Engineer: The target is a putative 3-ketoacyl-acyl carrier protein reductase from leotiomyceta, possibly just one domain of it: MTDNNIKGRLALITGASGGIGAACARDLAIRGLHLALTYWKNKNALLDVVSKIRALTPETSKLRISIHQVDLSQVDQITRLFDEIRDHHHKHIDILVSNAGYGKRIVNIWYETTRDKIIR

The starting design is a 91-residue minibinder: DDDEEEFKKLLKKFGILIIVIRLPSGGGPPEFFVHFYFDDDDDDDDIKKAIKIAETLIKELRKMAKSMGKKKVVDELDKLLEYLKELRELL

How does it sit?

Analyst: Every structure and effect on binding here is a computed best guess, not a measurement. The binder's second helix lays Ile53, Thr56, Leu57, Leu61, Met64 and Met68 along a largely hydrophobic target surface that includes Leu72, Val75, Ile78, Leu96, Ile93 and His92. Glu60, on the same helix, hydrogen-bonds to target Thr79. Elsewhere, binder His35, Phe36 and Tyr37 rest against the target's 106–111 stretch, and binder Arg22 forms a salt bridge with target Asp3.

Engineer: With that as our template, the best design so far, what do I21R and L23H do?

Analyst: The variant is predicted to bind more weakly. Binder Ile21, in the first strand, and Leu23, in the following loop, only graze the target around Asp94. The variant has no reliable placement, so neither mutation can be singled out.

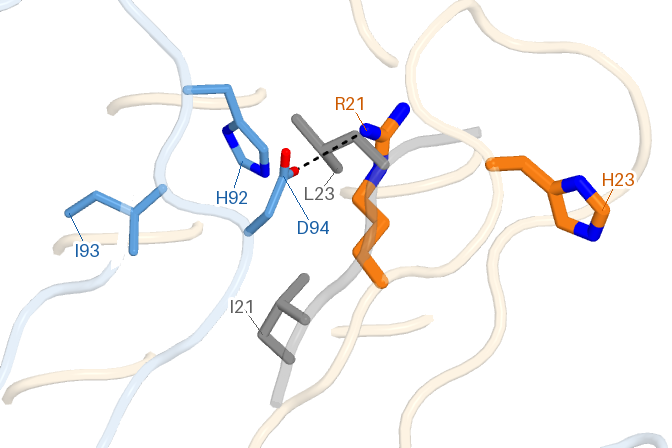
I21R and L23H near target His92, Ile93 and Asp94, with old side chains gray, new ones orange and target residues blue. Dashes in these pictures mark polar contacts in a single prediction; the discussion ignores those that don't recur across predictions.

Engineer: What about F7R with E60D?

Analyst: That is expected to hurt badly. Phe7, in the binder's first helix, has no consistent contact, but Glu60 both bonds to target Thr79 and packs against Phe82. No dependable pose emerges, and this trial alone cannot divide the blame.

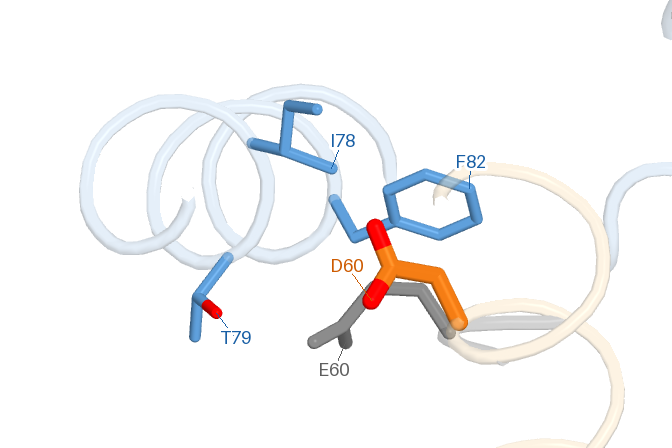
E60D beside target Ile78, Thr79 and Phe82.

Engineer: And E60S alone?

Analyst: It is predicted to diminish binding sharply, leaving the pose uncertain. Serine can hydrogen-bond, but is probably too short to reach target Thr79 or cover Phe82 as glutamate does.

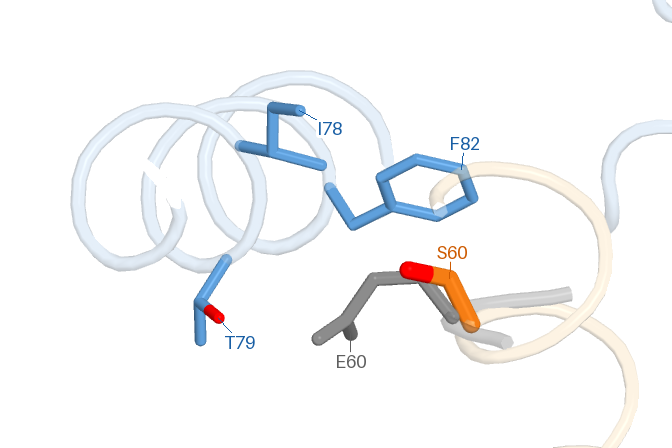
E60S with target Ile78, Thr79 and Phe82.

Engineer: Suppose we combine G15I, I21R and E60T.

Analyst: Much weaker binding is predicted, with no settled pose. The binder's loop residue Gly15 only brushes target Ile20, and Ile21 also makes little contact. Threonine, like serine, may fall short of target Thr79, though the other mutations could contribute.

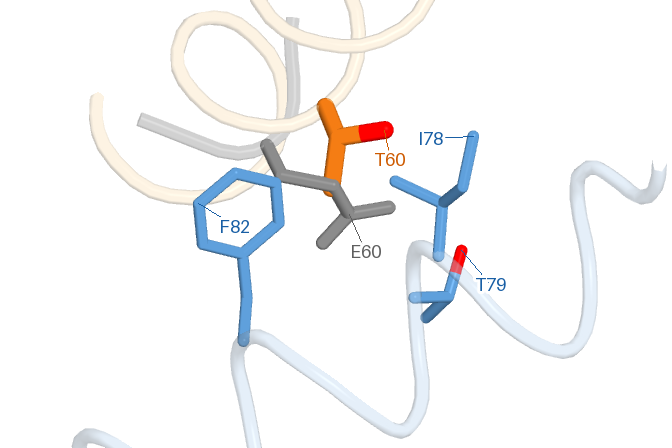
E60T next to target Ile78, Thr79 and Phe82.

Engineer: How do F14I and L23M fare?

Analyst: Predicted binding is about the same, so the template stays. The binder shifts, and its loop position 14 loses a faint touch on target Ile20. Met23 packs on target Asp94 and forms a backbone hydrogen bond with it, without a net benefit for the pair.

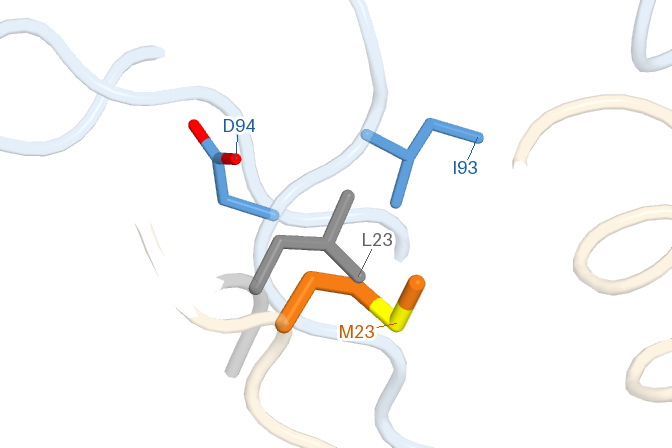
L23M near target Ile93 and Asp94.

Engineer: What happens with L17K and M68Q?

Analyst: They are predicted to diminish binding greatly. Leu17, in the binder's first strand, skims target Ser98 and Asn99, while Met68 packs on target His92. Both hydrophobic side chains become polar, which may cost packing, but there is no trustworthy pose to check.

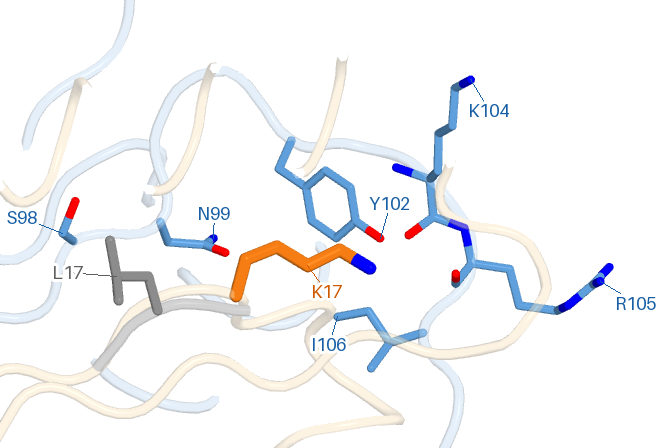
L17K with target Ser98, Asn99, Tyr102 and Lys104 to Ile106.

Engineer: Take L23A, F33L and E60R together.

Analyst: This variant is predicted to bind far more weakly, and its placement is unresolved. Binder Leu23 and the second strand's Phe33 have little or no contact to lose. Arginine may be too long for Glu60's place by target Thr79, but it is not tested alone.

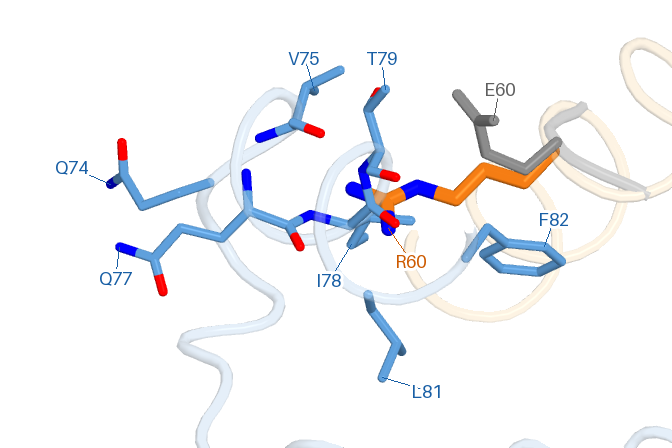
E60R among target residues including Val75, Ile78, Thr79 and Phe82.

Engineer: What does E60D do by itself?

Analyst: It is expected to hurt severely, again without a credible pose. Aspartate keeps the charge but is one methylene shorter, which suggests that reaching target Thr79 and Phe82 matters. This mutation could account for the earlier result with F7R.

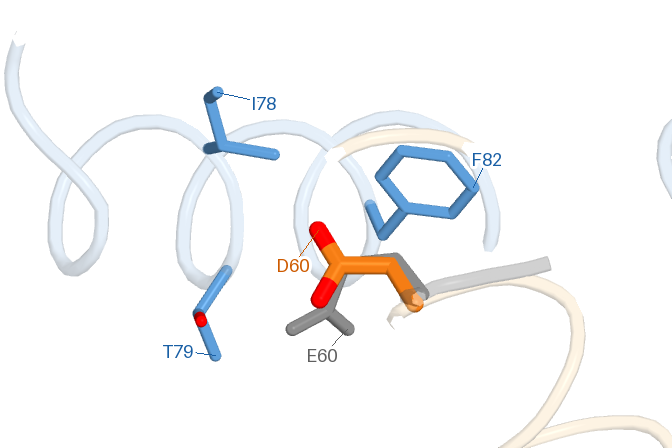
E60D alongside target Ile78, Thr79 and Phe82.

Engineer: And K13R, I18M and I58E?

Analyst: Together they are predicted to diminish binding. Binder Lys13 has no stable contact, Ile18 grazes target Val97 and Ser98, and helical Ile58 grazes target Leu96. A charge beside that leucine may be unwelcome, but with the pose undetermined, the cause stays open.

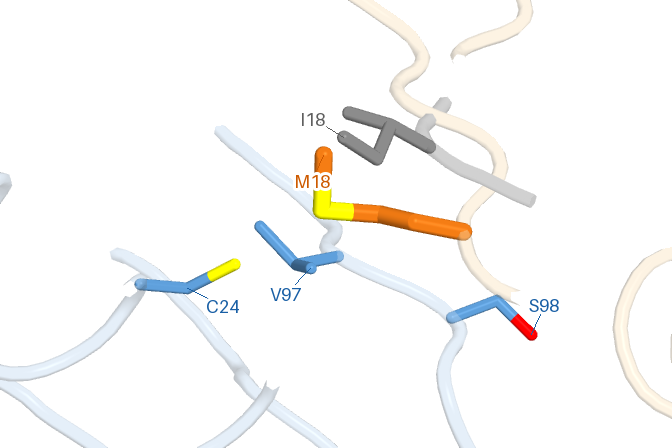
I18M near target Cys24, Val97 and Ser98.

Engineer: What comes of F32I with Y37D?

Analyst: The pair is predicted to boost binding and becomes the template. Binder strand position 32 has no regular contact before or after. Tyr37, in a loop, packs on target Ile20, Ile106, Val107 and Ile109, and Asp37 gives all that up. Lost contacts do not explain a gain; the binder shifts, perhaps settling better elsewhere.

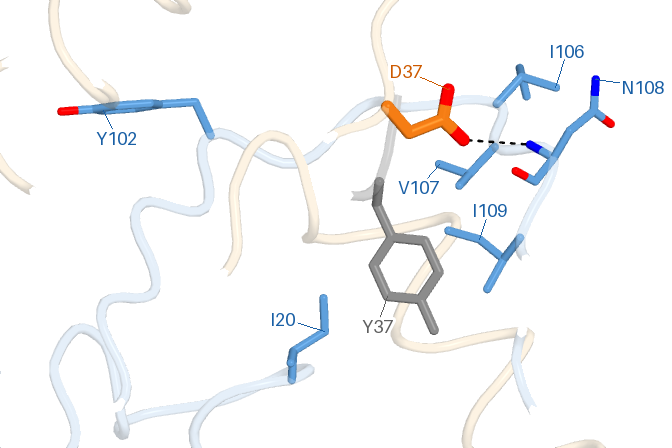
Y37D with target Ile20, Tyr102 and Ile106 to Ile109.

Engineer: On that template, what about E4L and E31D?

Analyst: They are expected to make little difference and are not kept. Binder position 4 loses a glancing contact with target Tyr111, and position 31 trades one with target Arg120 for one with Thr113. In the shifted pose, binder Asp3 forms a salt bridge with target Arg31 and binder Phe7 meets target Cys24, to no overall advantage.

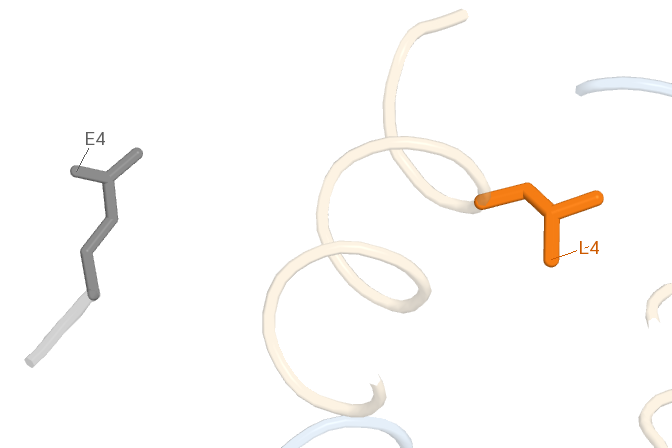
E4L, with no target residue close enough to be drawn.

Engineer: How about I21L?

Analyst: It is predicted to bind much more weakly. In this template, binder Ile21 forms a backbone hydrogen bond with target Leu96 and packs against it. Leucine keeps the bond but loses the packing, and contacts gained elsewhere as the binder moves do not compensate. Isoleucine's beta-branched shape probably suits this strand better.

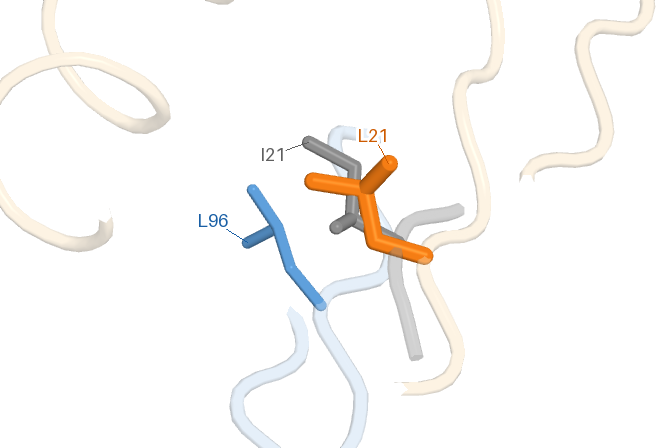
I21L beside target Leu96.

Engineer: What does F14A do?

Analyst: It is expected to help, and it joins the template. Binder Phe14 only skims target Tyr102 and Gly103, whereas Ala14 packs on Tyr102 in a shifted pose. Removing the bulky ring may let the loop settle closer.

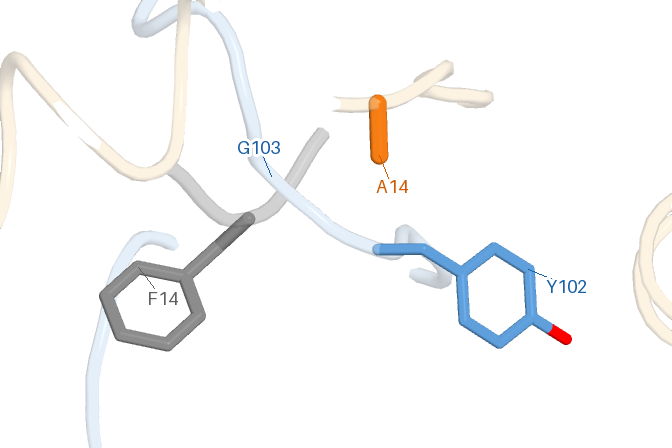
F14A near target Tyr102 and Gly103.

Engineer: And A14Q, I16G and S25P?

Analyst: That design is predicted to bind more tightly, so all three carry forward. As the binder shifts, Gln14 packs on target Ile20 in place of Tyr102, while Gly16 gives up Ile16's packing on Ile20 and lies lightly along target Ala100 to Tyr102. Binder Pro25 rests against target Arg9, which serine only brushed. Binder Phe7, Asp42 and Leu57 also gain contacts with target Cys24, Tyr102 and Ser98, respectively. Glycine may ease one loop and proline stiffen the other, but the credit cannot be split.

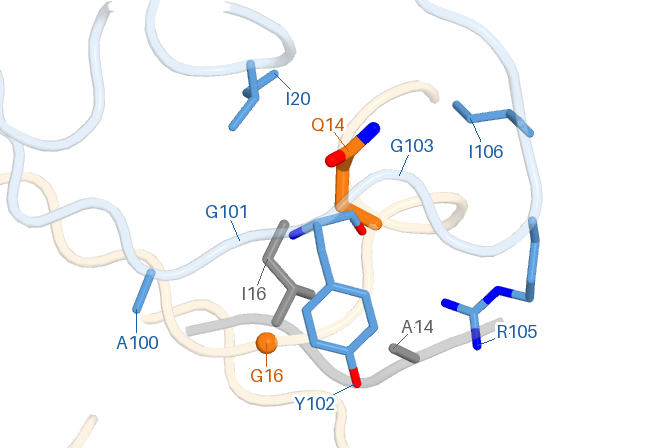
A14Q and I16G with target residues including Ile20, Ala100, Gly101 and Tyr102.

Engineer: What about E60Q?

Analyst: Predicted binding is essentially unchanged, and the template keeps glutamate. Glutamine preserves the hydrogen bond to target Thr79 and the packing on Thr79 and Phe82. Given the aspartate and serine results, length and a polar tip seem to matter more than charge.

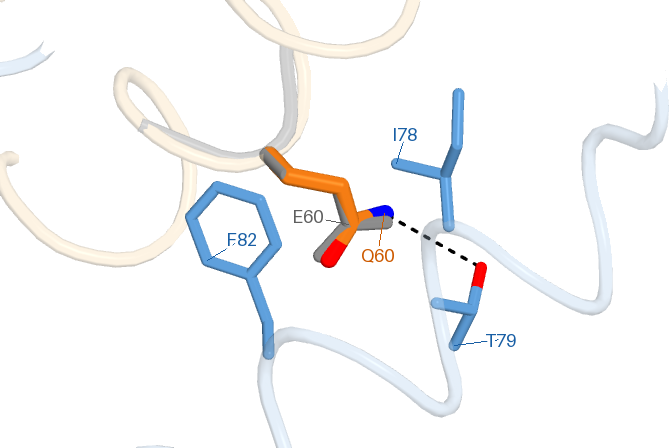
E60Q against target Ile78, Thr79 and Phe82.

Engineer: And D3V with L57E?

Analyst: These are expected to hurt. Binder position 3 grazes target Arg31 either way. Glu57 keeps leucine's packing on target Thr14 and Ile78 and hydrogen-bonds to Thr14 and Ser98, but burying a charge may cost more than those bonds repay. The binder also shifts, gaining some contacts while its Gly15 and Asp42 lose hydrogen bonds to target Tyr102. Neither mutation is isolated.

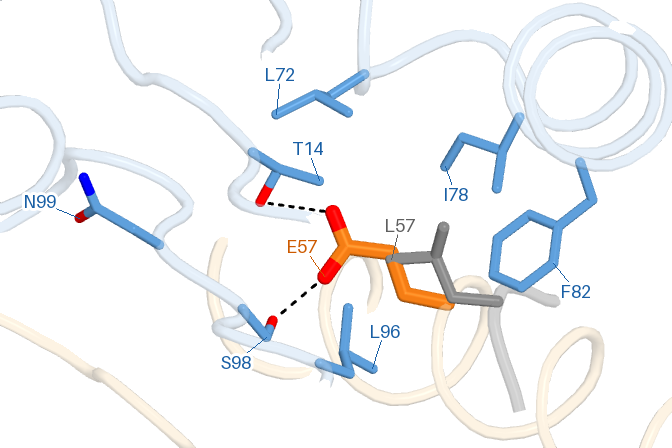
L57E among target residues including Thr14, Ile78, Leu96 and Ser98.

Engineer: Which design comes out best overall?

Analyst: The one carrying F14Q, I16G, S25P, F32I and Y37D, which has a confidently modelled interface and is predicted to bind far more tightly than the start: DDDEEEFKKLLKKQGGLIIVIRLPPGGGPPEIFVHFDFDDDDDDDDIKKAIKIAETLIKELRKMAKSMGKKKVVDELDKLLEYLKELRELL

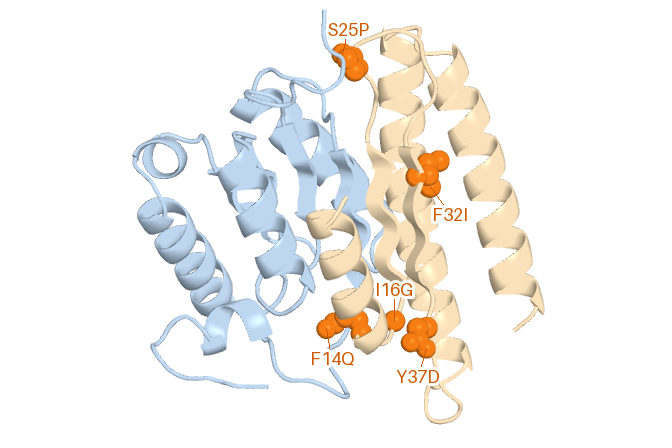
The whole final complex, with the target pale blue, the binder pale orange and side chains that differ from the start as orange spheres.

Engineer: So what does this target want from a binder?

Analyst: The predictions favor a strand and a helix working together. Binder Gly15, Leu17, Ile19, Ile21 and Leu23 pair through backbone hydrogen bonds with target Tyr102, Ala100, Ser98, Leu96 and Asp94, respectively. That strand appears to suit hydrophobic side chains, especially isoleucine at 21. The binder's second helix supplies mostly nonpolar packing from positions 53, 56, 57, 61, 64 and 68, and position 60 needs glutamate or glutamine to reach target Thr79 and Phe82.

Around this core, binder Phe7, Leu11 and Gln14 cover target Ile20, Pro25 meets target Arg9, and the acidic Asp39 and Asp42 engage target Lys104 and Tyr102. The predictions argue against shortening residue 60, putting leucine at 21 or keeping a bulky ring at 14. Less certainly, since those mutations come in combinations, they argue against charges at 17, 21, 57 and 58.